Designing a minibinder against a Rieske domain

Our target is a Rieske domain-containing protein: MAKFVRVAEKSDLTDGSSKVVNIDGRSIALFRVKDEYFALANVCLHRGGPLGEGSLSGSTVTCPWHGWKFDVQTGSFTVIPTLKVATYKVKEQNGSVMVEIP

We start from this 93-residue minibinder: SEEFEASGGLSRDELIDIMLDTLEGGEDALEEMIEESDDEELIRRMKRLLRKMRRAKRKVEAERRNGRQFKKVYKEFEKIIAEYLEILEEFQQ

Predicted complex (target, then binder):
Amino acid sequence: MAKFVRVAEKSDLTDGSSKVVNIDGRSIALFRVKDEYFALANVCLHRGGPLGEGSLSGSTVTCPWHGWKFDVQTGSFTVIPTLKVATYKVKEQNGSVMVEIP
Amino acid sequence: SEEFEASGGLSRDELIDIMLDTLEGGEDALEEMIEESDDEELIRRMKRLLRKMRRAKRKVEAERRNGRQFKKVYKEFEKIIAEYLEILEEFQQ
């Protein structure tokens, strides 16, 4: 049963930042783009690199291992957009960042 | 034909290079995860997927010459990578 879980405070991320959070044994990459938050599985489809440690430019994260780029809104690999890492729903609640875990 | 522009105007050869690199990375990761896991069901799934990746690599490489089967091979590749990503998430839990 899906539920929203608190993973961070809004102040834990600044605009253009990324962060790794661990929830129920899942490693999740959390991103802030302006006042919006997005979440991907923390695993680059290339060789498993940690997307949440990547650099973010606009809505595009660059994996720190080999520079593959992903759209944080859709999880799509920019070179082959039909290849997607999993996304998670995110909402803000009372100053906290909440991620929906299936 | 010259219209294999799946993403941003890549040539077929460039796309094949990326597909092979992706499959090789998946093979290496699966081999490590198999050695580290004691979950028999997950190991069986990983070994099955590893065989699919090895077969897919041969099919992808063969498409460099004339690409007659490329669309079919590309669709198979997408399914294999989707399965790999599911296993990656499960293993990291």

The site on the target is mostly loops, one running from Asn42 to Gly48 and another carrying Phe77, Val79, Ile80, Thr82 and Leu83, with Trp68 on a nearby strand. The binder meets it mainly through helices 2 and 4. Every structure and outcome here is computed, and none is measured. Each round makes substitutions in the best design so far, the current lead.

Round 1. We begin with L85F/E89L in helix 4. The binder's Leu85 rests on the target's Leu45, and Glu89 hydrogen-bonds to the target's Tyr88. Relative to the start, the pair is predicted to favor complex formation, and it becomes the current lead. Phe85 spreads across the target's Val43, Leu45, Val85 and Ala86, while Leu89 gives up the hydrogen bond and makes only light contact. The binder's Gln92 also finds the backbone of the target's Asn42. The ring's wider hydrophobic coverage probably helps, though the substitutions arrive together.

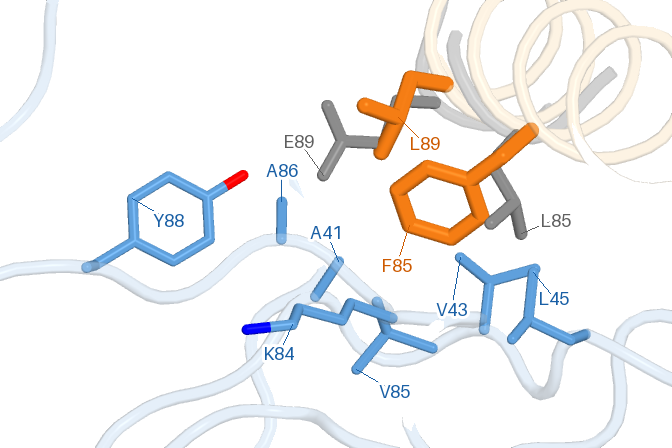
L85F/E89L, with old side chains in gray, new ones in orange, and target residues including Val43, Leu45, Val85 and Ala86 in blue. Throughout, dashed lines are the polar contacts of just the one model drawn; the text counts only contacts that most of the models share.

Round 2. Next is E78Q/F85Q. Glu78 hydrogen-bonds to the target's Thr82, and Phe85 covers the hydrophobic patch we just met. In the prediction, this variant performs worse than the current lead. Gln78 keeps its bond, and Gln85 even bonds to the target's backbone at Lys84 and Ala86, but it lets go of Val43. Those polar contacts seem a poor trade for an aromatic face.

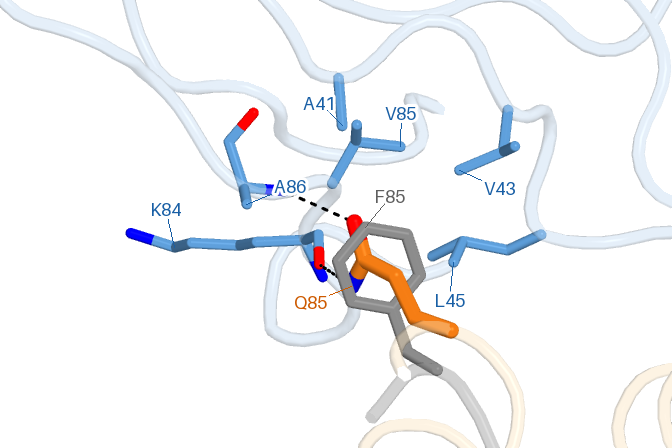
F85Q beside the target's Val43, Leu45, Lys84, Val85 and Ala86.

Round 3. In A6G/F77Y, the binder's Ala6 only brushes the target's Val79 and Pro81, while its Phe77 lies against Ile80 and Leu83. The variant's modelled binding falls far below the current lead's. Tyr77 retains Leu83 but loses Ile80, and Gly6 stays peripheral. A hydroxyl may be awkward among hydrophobic side chains, or glycine may loosen helix 1.

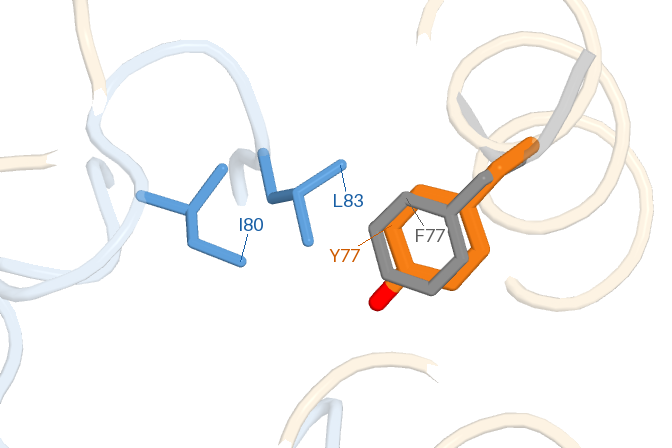
F77Y with the target's Ile80 and Leu83.

Round 4. Now take I18A/F85D/Q92R. Ile18, in helix 2, nestles against the target's Phe77, Val79 and Ile80. The binder's Phe85 covers its patch, and Gln92 contacts the target's Ser27 and Asn42. Here we have a binder expected to underperform the current lead by a wide margin. It has no reliable placement, so we cannot read new contacts. Shrinking one hydrophobic contact and putting a charge into another are both plausible costs.

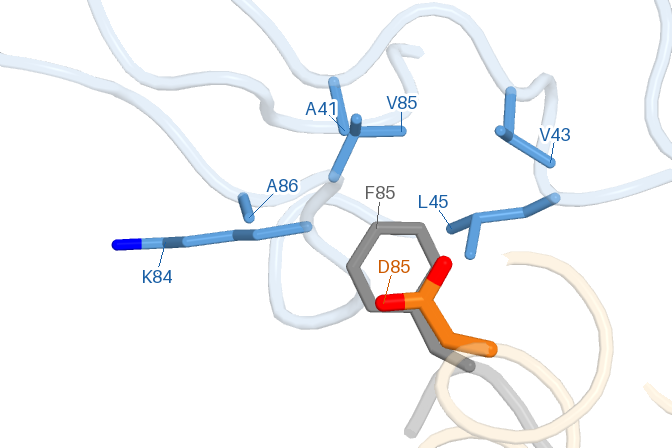
F85D at the target's Val43, Leu45, Val85 and Ala86.

Round 5. We turn to D21N/E24Q/E78S. Asp21 grazes the target's His46 and Trp68, Glu24 grazes Arg47, and Glu78 bonds to Thr82. Relative to the current lead, the set is predicted to strongly disfavor complex formation. Its position on the target is uncertain. Removing these acids may weaken attraction near the target's Arg47, and serine may be too short to reach Thr82.

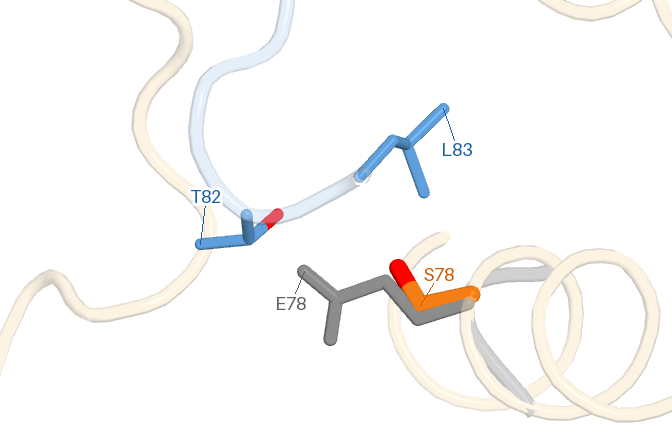
E78S near the target's Thr82 and Leu83, with the variant laid onto the earlier design's pose.

Round 6. A6I/L10W/Y74W enlarges three side chains. Ala6 and Leu10 skim the target's Val79, while Tyr74 leans on Ile80 and hydrogen-bonds to Thr82. The computed performance is far worse than the current lead's. No dependable binding arrangement emerges. Crowding around this target loop is a possibility, but we cannot assign it to one residue.

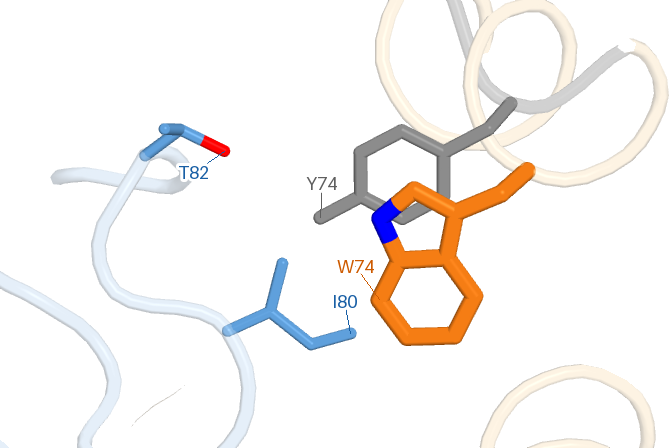
Y74W with the target's Ile80 and Thr82.

Round 7. With I18Y/E78W/I81F we introduce aromatic rings. Ile18 contacts the target's Phe77, Val79 and Ile80, Glu78 bonds to Thr82, and Ile81 sits against Leu83. Predicted binding trails the current lead badly, and the complex is too uncertain to interpret. These closely fitted positions may simply lack room for so much bulk.

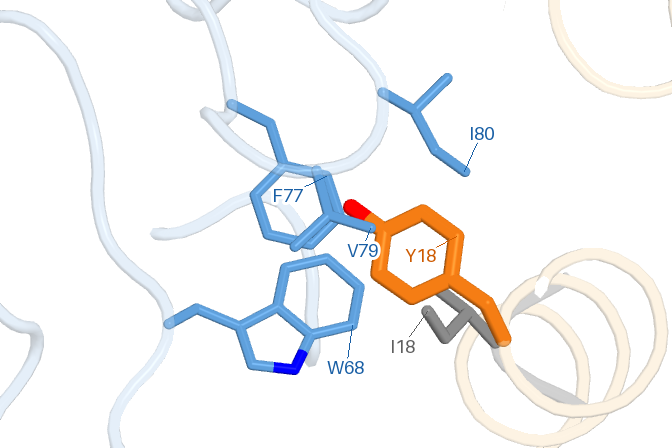
I18Y by the target's Trp68, Phe77, Val79 and Ile80, with the variant superimposed on the earlier design's pose.

Round 8. L88V/L89V shortens two leucines. Leu88 rests on the target's Val43, and Leu89 lightly touches Ala41, Val43 and Ala86. This gives a binder predicted to fall well short of the current lead. Val88 hardly reaches Val43, while Val89 now meets the target's Arg26, Tyr88 and Pro102, and contacts shift along helix 2 as well. Losing the grip on Val43 may let the binder settle differently.

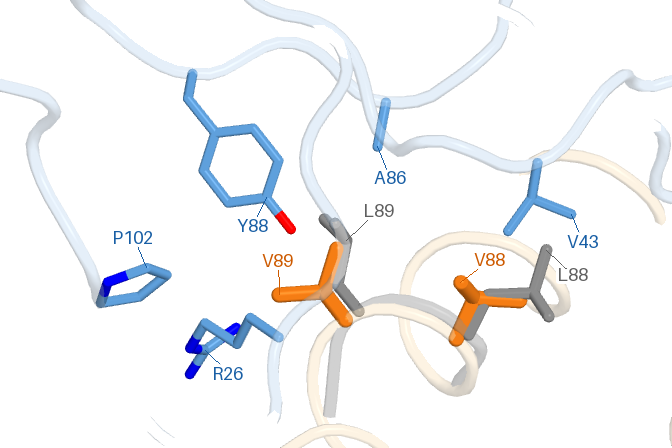
L88V/L89V among the target's Arg26, Val43, Ala86, Tyr88 and Pro102, with the old binder laid onto the new pose.

Round 9. Consider L15R/D28S/E78R. Leu15 contacts the target's Ile80, Asp28 forms a salt bridge with Arg47, and Glu78 bonds to Thr82. In the model, these substitutions heavily disfavor complex formation compared with the current lead, leaving no trustworthy pose. Serine cannot form that salt bridge, and arginine probably suits the hydrophobic Ile80 poorly.

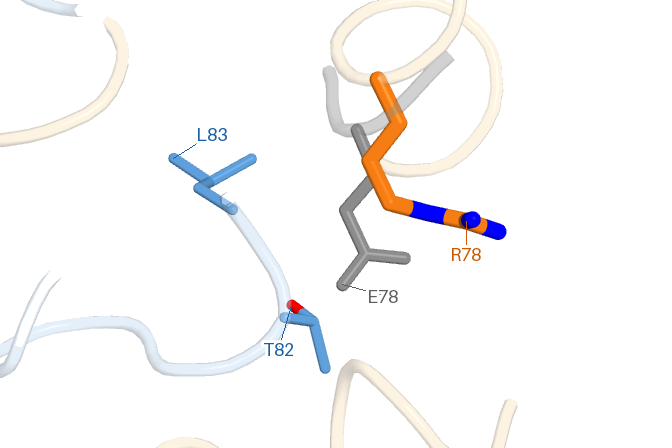
E78R beside the target's Thr82 and Leu83.

Round 10. S1D/Y84F changes Ser1, which has no stable target contact, and Tyr84, which hovers over the target's loop from Leu45 to Gly48. The variant is predicted to perform much worse than the current lead. It finds no convincing placement, and the faint contacts of the old residues do not explain why.

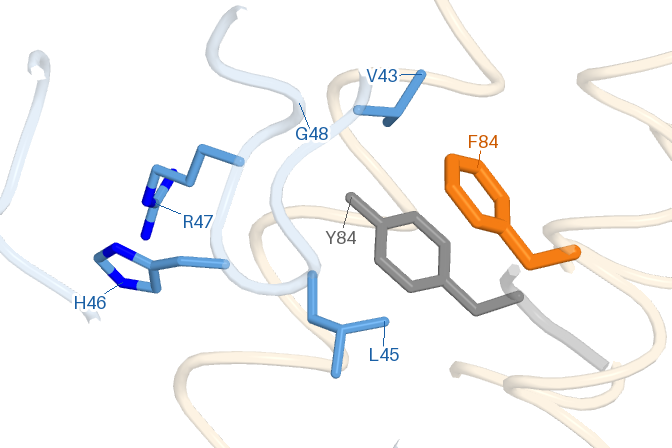
Y84F alongside the target's Val43 and Leu45 through Gly48.

Round 11. In Y74Q/F77H, both original binder rings lie on the target's Ile80. Tyr74 also bonds to Thr82, and Phe77 also contacts Leu83. Expected binding is weaker than the current lead's. Gln74 just grazes Ile80, and His77 keeps only Leu83. The likely lesson is that Ile80 prefers a hydrophobic cover that these more polar residues fail to supply.

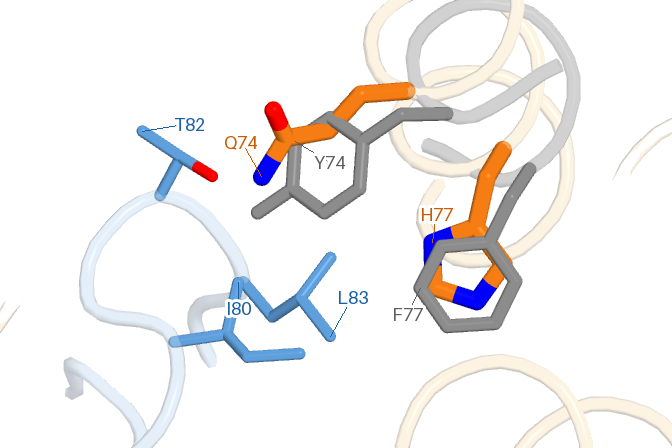
Y74Q/F77H with the target's Ile80, Thr82 and Leu83.

Round 12. Then comes M19L/Y84Q/F85M. Met19 brushes the target's Ile80, Tyr84 skims the Leu45 loop, and Phe85 fills the neighboring patch. We get a binder that underperforms the current lead in predicted binding. Leu19 remains marginal, Gln84 loses steady contact, and Met85 reaches the same target residues as phenylalanine. A flexible chain may cover them less well than a ring, although position 84 could equally be responsible.

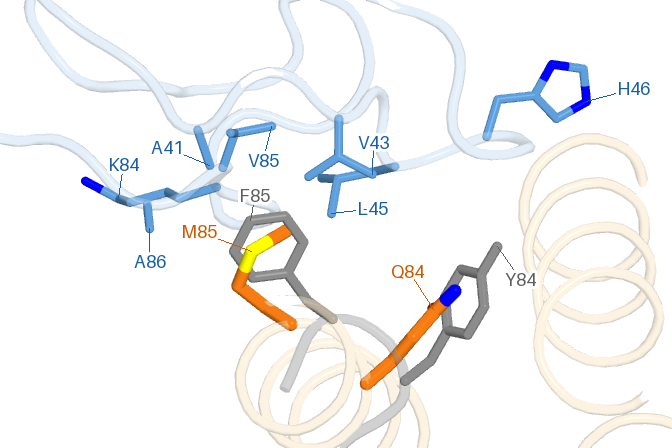
Y84Q/F85M near the target's Val43, Leu45, His46, Val85 and Ala86.

Round 13. G25A/F85V alters the binder's Gly25, which lightly meets the target's His46 and Arg47, along with Phe85 on its hydrophobic patch. Against the current lead, the pair is computed to disfavor complex formation sharply. Ala25 gains closer contact with His46 and Arg47, but Val85 of the binder scarcely reaches the target's Leu45 and Lys84, and Gln92 loses its contacts. Valine is probably too small to span the patch.

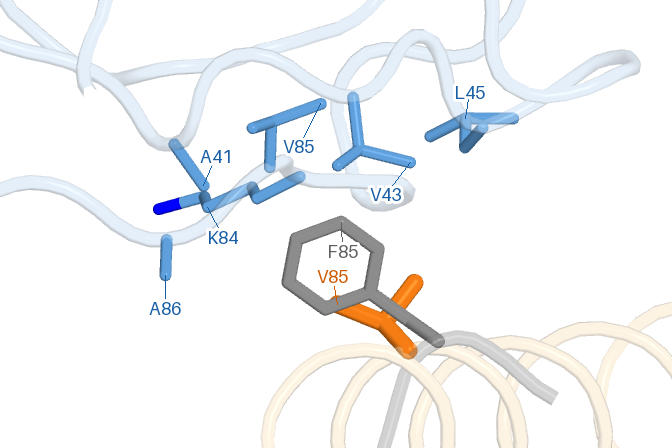
F85V facing the target's Val43, Leu45, Lys84, Val85 and Ala86.

Round 14. E2N/E78D changes Glu2, which makes no lasting target contact, and shortens Glu78, the partner of the target's Thr82. The prediction puts this variant far behind the current lead, with no secure pose. Aspartate keeps the charge at 78, so reach may be what matters there.

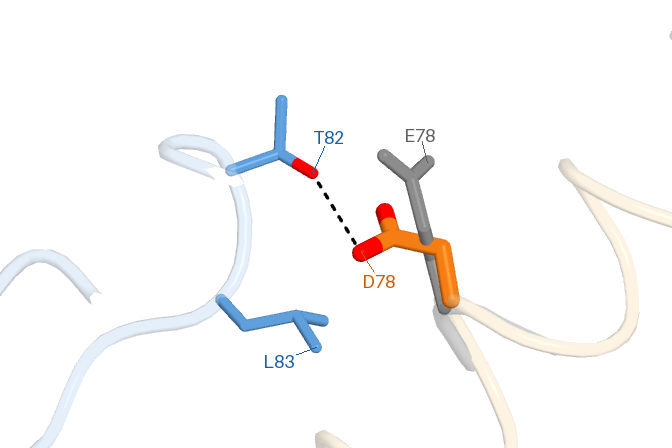
E78D with the target's Thr82 and Leu83.

Round 15. D21E/E78D lengthens the acid that grazes the target's His46 and Trp68, and shortens the one bonded to Thr82. Modelled binding is far poorer than the current lead's, and the placement is again unresolved. E78D has now fared badly with different partners, which strengthens the suspicion about length without proving it.

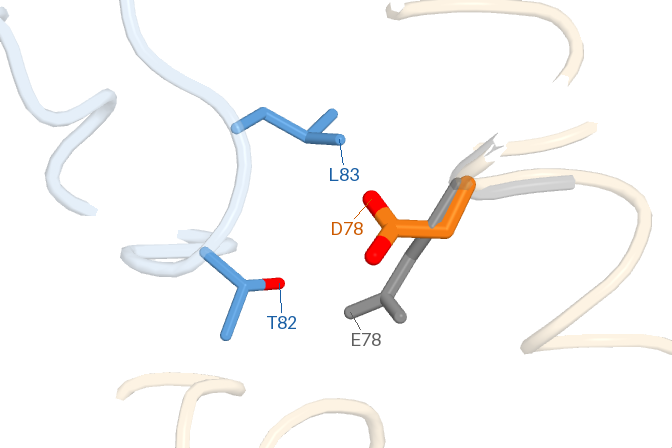
E78D near the target's Thr82 and Leu83, with the variant overlaid on the earlier design's pose.

Round 16. Now we have Y84R/L88Y. Tyr84 only skims the target's Leu45 through Gly48, and Leu88 rests on Val43. This binder is predicted to outperform the current lead, and takes its place. Arg84 hydrogen-bonds to the target's backbone at Leu45 and His46. The binder's Tyr88 keeps Val43, extends across His46, Arg47 and Gly48, and also bonds to the His46 backbone. Long side chains with hydrogen-bond donors appear to suit this loop's exposed backbone, though the credit belongs to the pair.

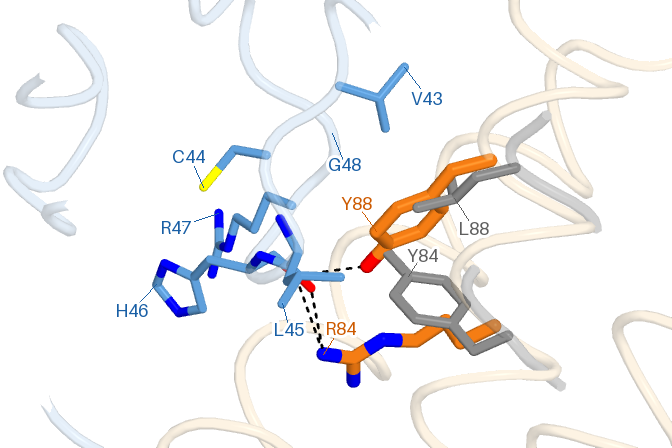
Y84R/L88Y against the target's loop from Val43 to Gly48.

Round 17. On that design we make D13E/Y74F/L89V. Asp13 has no steady target contact, Tyr74 meets the target's Ile80 and Thr82, and Leu89 now rests on Val43. Relative to the current lead, the set is predicted to favor complex formation, so we carry it forward. Glu13 stays off the interface, Val89 keeps Val43, and Phe74 keeps Ile80 without the Thr82 bond. The binder's Glu78 gains contact with Leu83. These small shifts do not clearly explain the gain, but they suggest that the hydroxyl at 74 is dispensable and that round 8 suffered more from Val88 than Val89.

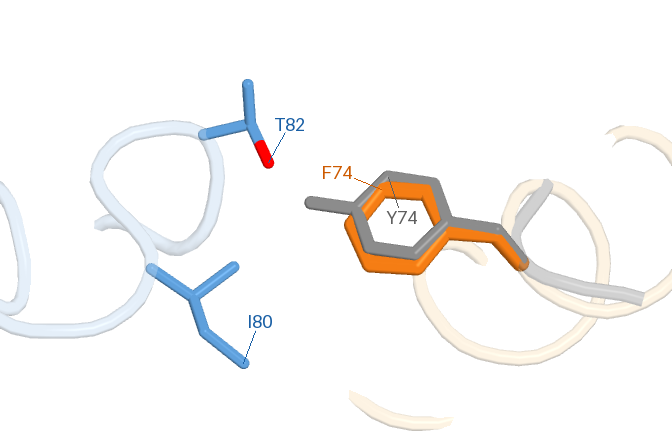
Y74F beside the target's Ile80 and Thr82.

Round 18. In L10F/E78V, Leu10 grazes the target's Val79, while Glu78 bonds to Thr82 and lies along Leu83. The variant's computed performance is worse than the current lead's. Phe10 makes firmer contact with Val79 and Val78 keeps Leu83, but the Thr82 bond goes, as does the salt bridge from the binder's Asp28 to Arg47. The added hydrophobic contact apparently cannot repay those polar losses.

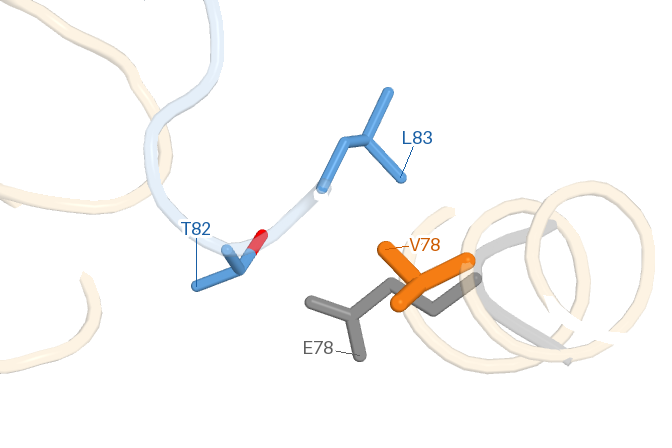
E78V with the target's Thr82 and Leu83.

Round 19. D21V/F74Y replaces Asp21, at the edge of the target's His46 and Trp68, and restores the hydroxyl to the ring on Ile80. Predicted binding drops far below the current lead's, and no reliable complex forms in the model. Since earlier leads accommodate Tyr74, Val21 is the likelier cause, although the light contacts of Asp21 do not show why.

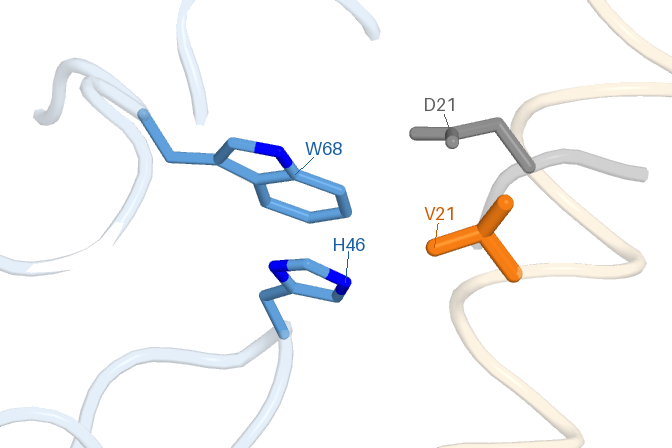
D21V near the target's His46 and Trp68.

The best design overall is the one from round 17. It carries D13E/Y74F/Y84R/L85F/L88Y/E89V relative to the start and is predicted to bind far better, with a confidently modelled interface.

Its sequence is: SEEFEASGGLSREELIDIMLDTLEGGEDALEEMIEESDDEELIRRMKRLLRKMRRAKRKVEAERRNGRQFKKVFKEFEKIIAERFEIYVEFQQ

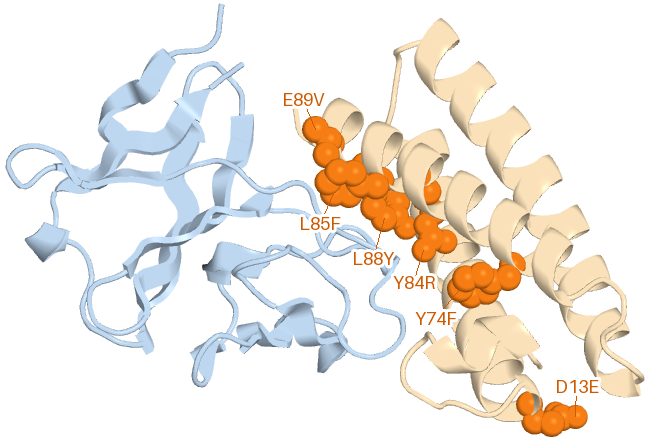
The final complex, with the target in pale blue, the binder in pale orange and side chains that differ from the start as orange spheres.

So what does this target want? The predictions favor a helix 4 that covers the target's Val43 and Leu45 while bonding to the adjoining backbone. That means a broad hydrophobic ring at binder position 85, a long donor such as arginine at 84, and tyrosine at 88, supported by valine at 89 and by Gln92 reaching the target's Asn42.

Around the target's Val79, Ile80 and Leu83, the predictions favor hydrophobic side chains that fit closely: the binder's Leu15, Ile18, Phe74, Phe77 and Ile81. They also favor keeping Glu78 for the target's Thr82, and Asp28 for its Arg47. Every variant that replaces Glu78 or Asp21 fares worse, although always in company with other substitutions.

Finally, the predictions argue against small, polar or charged residues at binder position 85, a short side chain at 88, more polar rings at 77, and several bulky additions at once around the target's Ile80 loop. Because every round changes more than one residue, these preferences are firmer for the combinations than for any single position.